# Tuning a minibinder against the chaperone SycN

A tryptophan on one of SycN's helices offered a broad aromatic face for a binder to lean on, with a leucine and a histidine on the following turns. SycN is a type III secretion chaperone, here from Verrucomicrobiota, and the sequence used may be a single domain of it.

Target: MTDEIQTFGENIGIPGLAFNKHGVIHLSIENVGELFFETNENHLLIYLLKDYAHDTDSLLWKALNLSHTTTFDFNRLFNPILTENNFLGFLFRFNKNDLQLPDIYKALDQLKELHDLCKIP

Starting binder, 71 residues: GISVRVYQSPDPDDPSDPGSKRYRPPFPFVLDLSDPENRALADRMFAGKDPDETLAKLLARARKNPIEPLQ

The predicted pose of the binder on its target:
Amino acid sequence: MTDEIQTFGENIGIPGLAFNKHGVIHLSIENVGELFFETNENHLLIYLLKDYAHDTDSLLWKALNLSHTTTFDFNRLFNPILTENNFLGFLFRFNKNDLQLPDIYKALDQLKELHDLCKIP
Amino acid sequence: GISVRVYQSPDPDDPSDPGSKRYRPPFPFVLDLSDPENRALADRMFAGKDPDETLAKLLARARKNPIEPLQ
Repeated sequence: MTDEIQTFGENIGIPGLAFNKHGVIHLSIENVGELFFETNENHLLIYLLKDYAHDTDSLLWKALNLSHTTTFDFNRLFNPILTENNFLGFLFRFNKNDLQLPDIYKALDQLKELHDLCKIP
Repeated sequence: GISVRVYQSPDPDDPSDPGSKRYRPPFPFVLDLSDPENRALADRMFAGKDPDETLAKLLARARKNPIEPLQ
């Protein structure tokens, strides 16, 4: 898992990308959002947050509707998430022993797609 | 590939980082509809039964359990 994260960092221009002492990586990605990797002994969480400002409440309904009705055919379940500072997003959970670099890129593509689907009226 | 401007946020516990005292990590609430009680609340909400109150209950449940790795 550490090698995969380090390779991902090199590919996006951040050599030496590593978790802090709380098991968190936070990347602010211009025009995409706030990307987080969060780890413990067994799992890795990848989640993407955006500040939708005044649209957050309506998009929260759409995010819950996506989760309630979606039939995405993944090995992984997605969950809507909301933060104390009212950022909205989606989360994937991985067993970190099974994580490979393509899983990270697929997760990022799917997180972006979920945000785009929320914005469809 | 496409160049992306990316910033790693400062470590809130690193006293050598000048941004650390201003950094506020998120406290995400997971709205996990695979949880049967959360699913029942979502069913009620989308059936239009007291939807604002039902959403508030769902959010209250999520706030009690900020992000935890599932076992």

All the structures and binding effects below were computed, and none was measured.

In the starting model, the binder's first strand paired with the target's backbone at H26, S28 and E30, while its second paired at target P80 and L82. Its helices covered target W61, L64 and H68. Each variant was built on the best design so far, called the working design, and compared with it.

## L70Y

L70Y brought a predicted gain and became the working design. The leucine, in the binder's tail, had made no steady contact, whereas tyrosine packed against target H22 and V24. Its longer, flatter side chain probably reached a surface that leucine could not cover well.

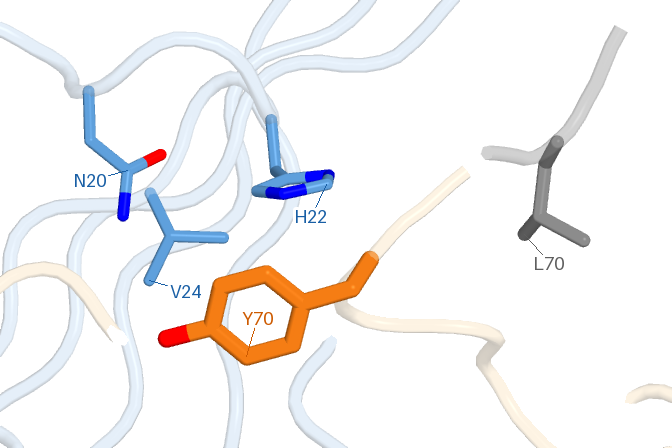
L70Y beside target N20, H22 and V24, with the old binder laid onto the new pose, the old side chain gray, the new one orange and target residues blue. These views use one predicted model apiece and draw its polar contacts as dashes; only those that persist from model to model count as bonds in the text.

## V6L/Y23R/D32R/P51E

This variant ranked far lower, with no reliable binding pose. Binder V6 had nestled among target I14, L27 and I29, Y23 had hydrogen-bonded to target H26, D32 had touched target N79, and P51 had rested on target W61. Crowding at position 6 or a charge beside the tryptophan could have hurt, but neither was tested alone.

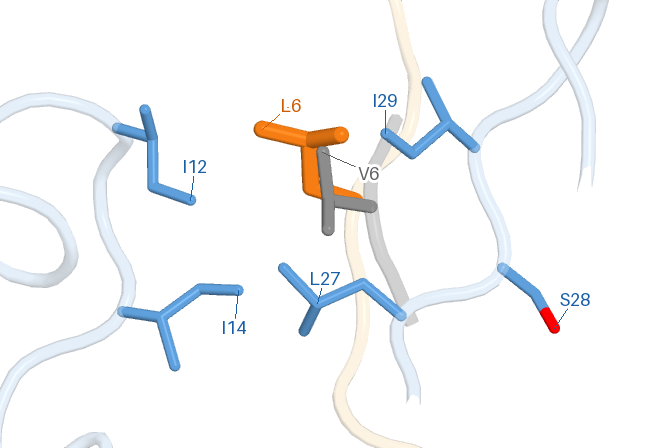
V6L with target I12, I14, L27, S28 and I29.

## P28V/V30M/A42L

These mutations produced a large predicted loss, and the binder could not be placed with confidence. In its second strand, P28 had packed against target Y47, and V30 against target N79 and I81. Binder A42 had sat against target H68. Methionine and leucine may have been too bulky for spaces that held small side chains.

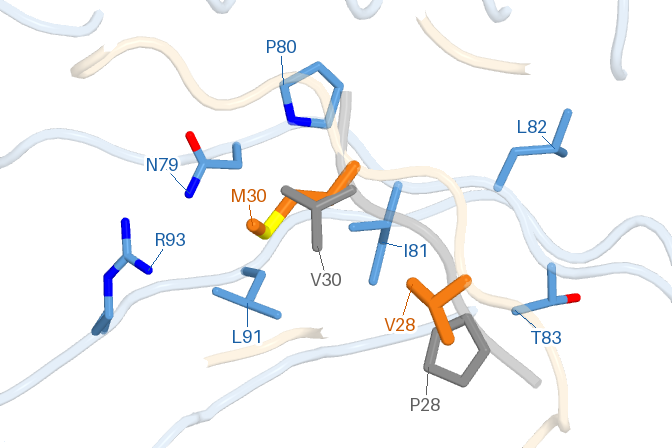
V30M and P28V with target N79, P80, I81, L82, T83, L91 and R93.

## F46Y

Predicted affinity was far lower with F46Y. Like phenylalanine, the tyrosine packed against target W61, L64, N65 and H68, and it added hydrogen bonds to the backbone of W61 and N65. The contacts alone did not explain the drop. One possibility is that burying a polar group in this snug spot cost more than its hydrogen bonds repaid.

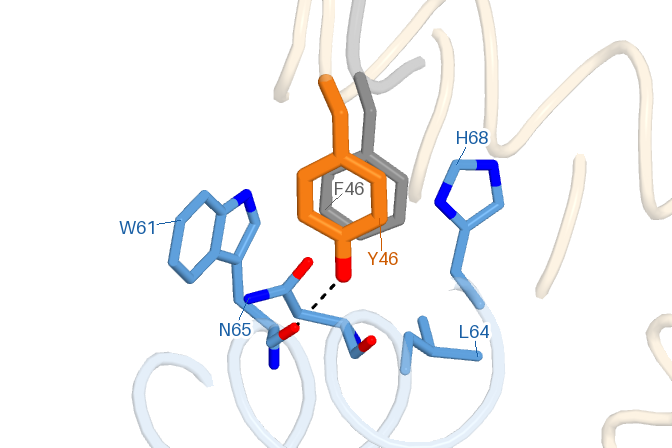
F46Y with target W61, L64, N65 and H68.

## Y7E/P26N/L31R/D43Y

The combination was predicted to be very harmful and left the pose unresolved. Binder Y7 had paired with the backbone of target S28, P26 had touched target F36, L49 and T83, and D43 had hydrogen-bonded to target H68. Binder L31 had packed against target L64 and P80, a nonpolar setting that would be expected to suit arginine poorly, though any of the mutations could have contributed.

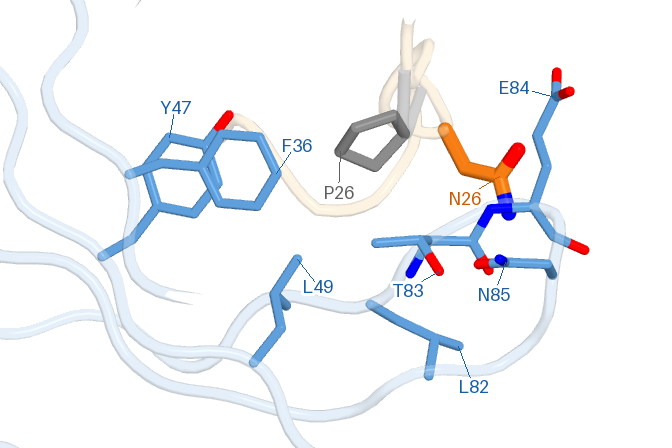
P26N with target F36, Y47, L49, L82, T83, E84 and N85, the variant laid onto the earlier design's pose.

## V4G/P28V/L31F

This variant ranked higher and took over as the working design. Binder F31 kept the leucine's backbone bond to target P80 and its packing on L64 and P80, while also reaching target L60 and I81. Binder V28, a residue well suited to strands, touched target I81 as well as Y47. Position 4 barely met the target before or after.

Elsewhere, binder I2 settled against target I29, and binder Y23 let go of target H26. Fuller hydrophobic packing is a plausible explanation, though the credit belongs to the set. P28V had also appeared in a variant that ranked far lower, a reminder that a group's outcome says little about each member.

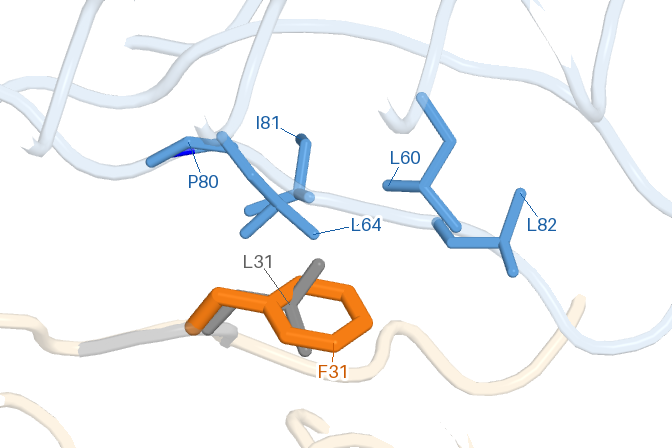
L31F with target L60, L64, P80, I81 and L82.

## D13S/D32L/E68N

A large predicted loss followed, with no dependable pose. Binder D13 had hydrogen-bonded to target H22, while D32 and E68 had only grazed target N79 and E38, respectively. Such light contacts hardly accounted for the result. Removing three negative charges may have affected the binder more broadly.

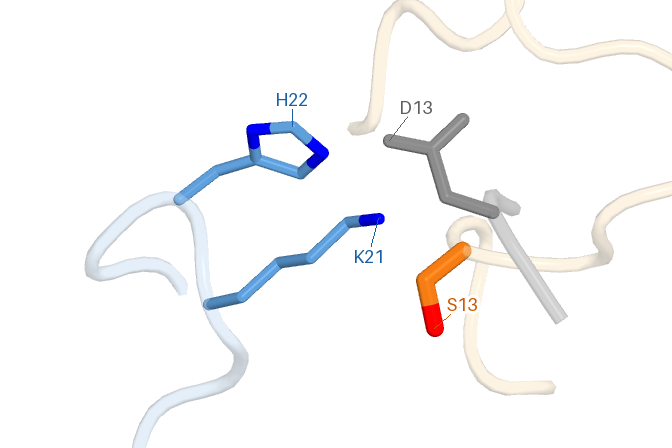
D13S with target K21 and H22.

## P66A

P66A was predicted to be harmless, ranking about the same, and was not carried forward. Neither proline nor alanine made steady contact with the target from this binder loop, which apparently did not need proline's rigidity.

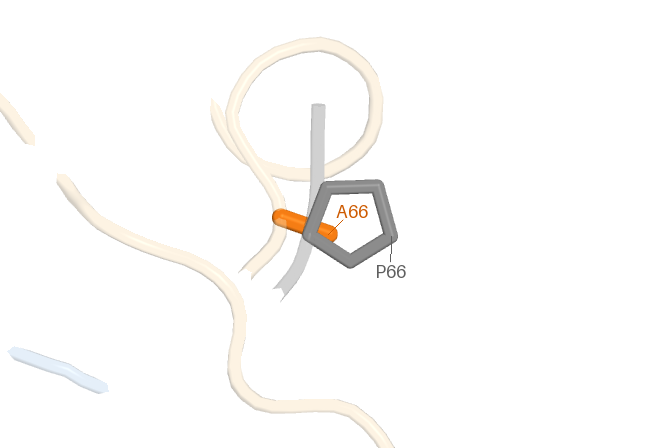
P66A, with no target residue close enough to be drawn.

## G4F/L59M/I67S/E68L

Together these ranked far lower. Binder F4 found packing on target I29 and V32, and M59 on target L60, while position 68 stayed at the fringe. Serine at 67 lost the isoleucine's contact with target L45. Near the new phenylalanine, binder I2 left target I29, and binder R5 lost a backbone hydrogen bond to target E30. The added packing may have come at the expense of better contacts.

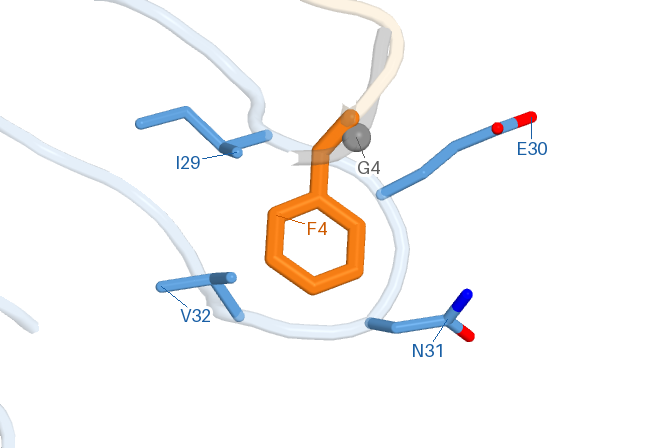
G4F with target I29, E30, N31 and V32.

## F31V/F46Q/Y70L

Predicted affinity fell sharply, and no convincing pose emerged. Three binder aromatics disappeared at once: F31 from the patch around target L60 and L64, F46 from between target W61 and H68, and Y70 from target N20, H22 and V24. Smaller or more polar replacements probably covered these surfaces poorly, though their separate costs were unknown.

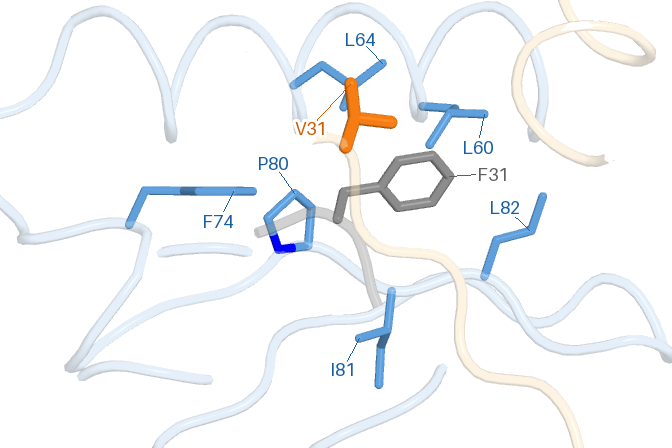
F31V with target L60, L64, F74, P80, I81 and L82.

## Q8L/D32G/L33Y/L59V

This set was predicted to be strongly harmful, leaving the binder's placement uncertain. Binder Q8 had packed against target L27, and L33 against target S67 and H68. Binder D32 and L59 had little contact to lose. A flexible glycine next to a bulkier tyrosine might have unsettled the loop following the second strand.

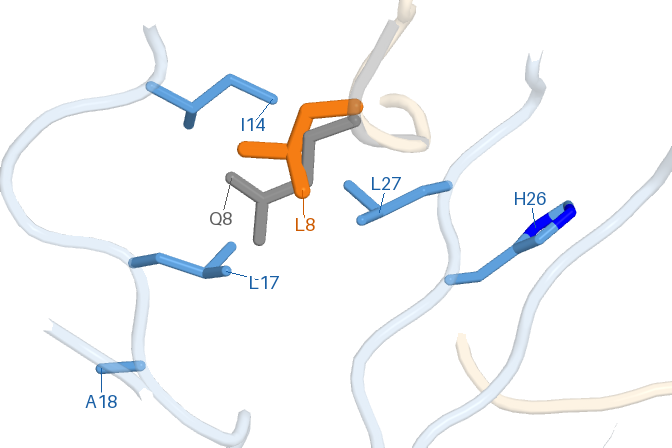
Q8L with target I14, L17, A18, H26 and L27.

## Q8Y/S9T/L33H

Here the predicted loss was large, and the model offered no trustworthy pose. Binder S9 had paired with the backbone of target H26, next to Q8's contact with target L27. Histidine replaced the binder leucine that lay against target S67 and H68. Both this variant and the previous one changed positions 8 and 33, so their effects could not be separated.

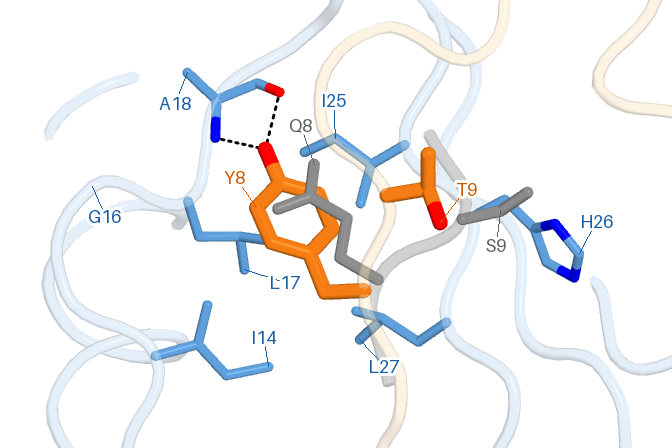
Q8Y and S9T with target I14, G16, L17, A18, I25, H26 and L27.

## F27K/F29Y/F31N/D32W

The variant ranked far below the working design and had no settled pose. Binder F27, F29 and F31 had formed backbone bonds to target E84, L82 and P80, respectively, while their rings packed along that stretch. Binder D32 had only brushed target N79. Making all three phenylalanine positions more polar probably undermined the packing that supported the strand pairing.

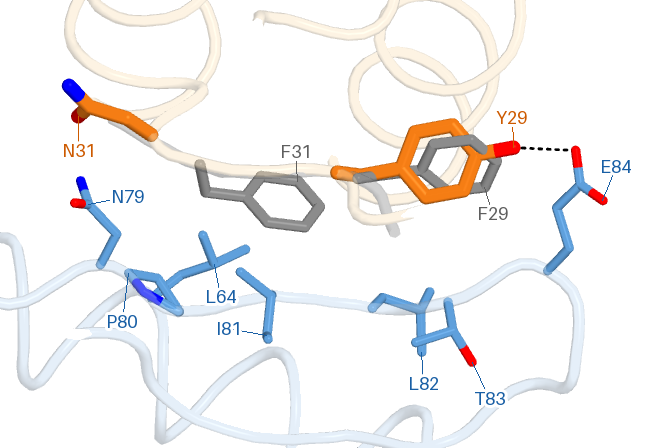
F29Y and F31N with target L64, N79, P80, I81, L82, T83 and E84.

## S9I/D13N/K49R/T54A

Predicted affinity was higher, and this became the working design. Binder I9 kept the serine's backbone bond and packing with target H26 and extended to target S28, as might be expected of a larger, branched side chain lying across a strand. Neither 49 nor 54 made steady target contact before or after.

Binder N13 lost the aspartate's hydrogen bond to target H22, but binder D11 picked one up. Salt bridges also formed from binder D14 to target K21 and from binder R24 to target E84, while binder P25 and P26 shed some packing. The gain may have come from this rearrangement as much as from the isoleucine.

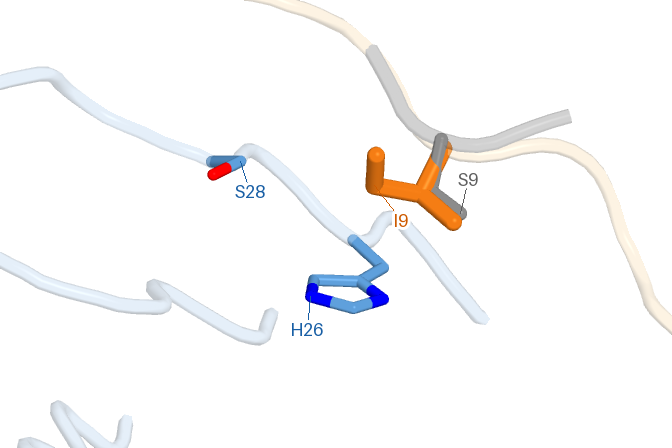
S9I with target H26 and S28.

## D14E/F27H/F29I/Y70I

These mutations led to a predicted loss. Binder E14 did not keep the salt bridge to target K21, despite carrying the same charge. Binder H27 lost the backbone bonds to target E84 and barely touched it. Isoleucine at 29 still paired with target L82 but gave up the ring's packing on target L82, T83 and E84. Isoleucine at 70, like the original leucine, made no steady contact. Several weakened contacts probably added up.

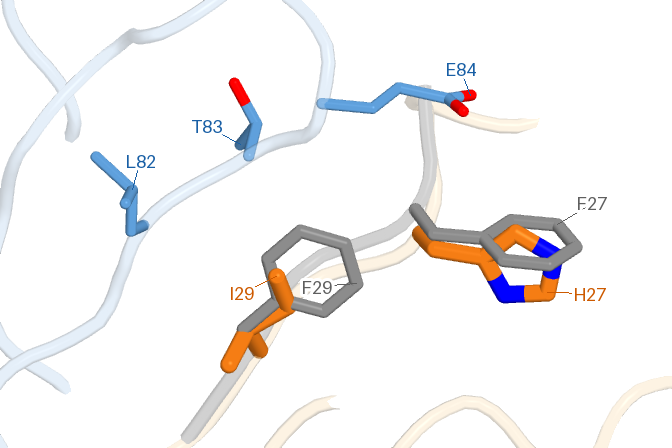
F29I and F27H with target L82, T83 and E84.

## G1R/Y7W/V30L

This variant ranked lower. Binder R1 kept glycine's backbone bond to target K112, and L30 added target L91 to the valine's contacts with N79 and I81. Binder W7 still paired with target S28 and now packed on it, but lost tyrosine's hydrogen bond and packing with target E30. The polar links from binder D11, D14 and R24 also vanished, which may have outweighed the extra packing.

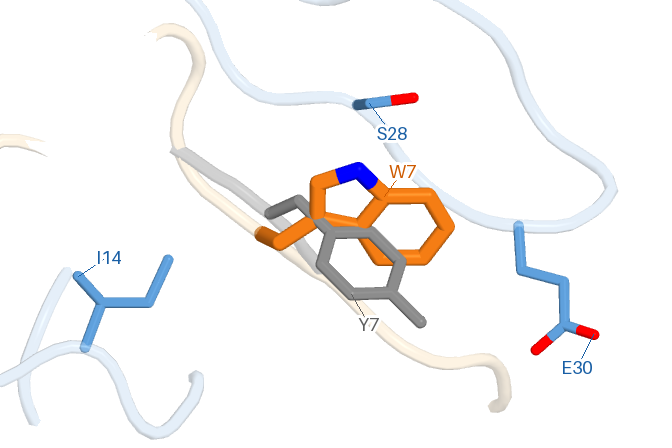
Y7W with target I14, S28 and E30.

## The final design

The best design overall came from the S9I/D13N/K49R/T54A variant, which inherited L70Y and V4G/P28V/L31F. It ranked far higher than the start, with a confidently predicted interface.

Final binder: GISGRVYQIPDPNDPSDPGSKRYRPPFVFVFDLSDPENRALADRMFAGRDPDEALAKLLARARKNPIEPYQ

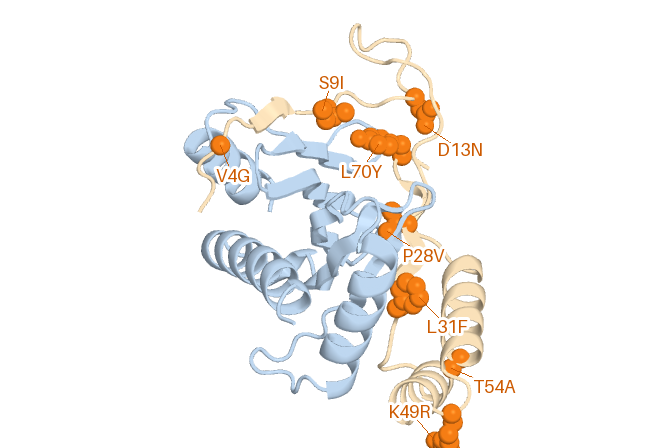
The final complex, with the target pale blue, the binder pale orange and side chains that differ from the start as orange spheres.

## What SycN wants from a binder

The predictions favored a binder that paired with two target strand edges, using positions 5, 7 and 9 along target H26 to E30, and positions 27, 29 and 31 along target P80 to E84. The best model backed the first pairing with branched hydrophobic residues at 2, 6 and 9 and tyrosine at 7. The second carried phenylalanines at 27, 29 and 31, with valines between them.

Single mutations gave the clearest preferences: phenylalanine over tyrosine at binder 46, against target W61 and L64, and tyrosine over leucine at binder 70, against target H22 and V24. Binder 66 tolerated alanine.

The other preferences came from grouped mutations and contacts, so they are less certain. Binder L33, R39, A42 and D43 surrounded target H68, M45 and P51 rested on target W61, and I67 covered target L45. At the rim, the best model matched binder D11, D14 and R24 with target H22, K21 and E84, respectively.

The predictions argued against polar groups at binder 31 and 46, against giving up the interface's aromatic rings, and against adding bulk where it displaced existing hydrogen bonds and salt bridges.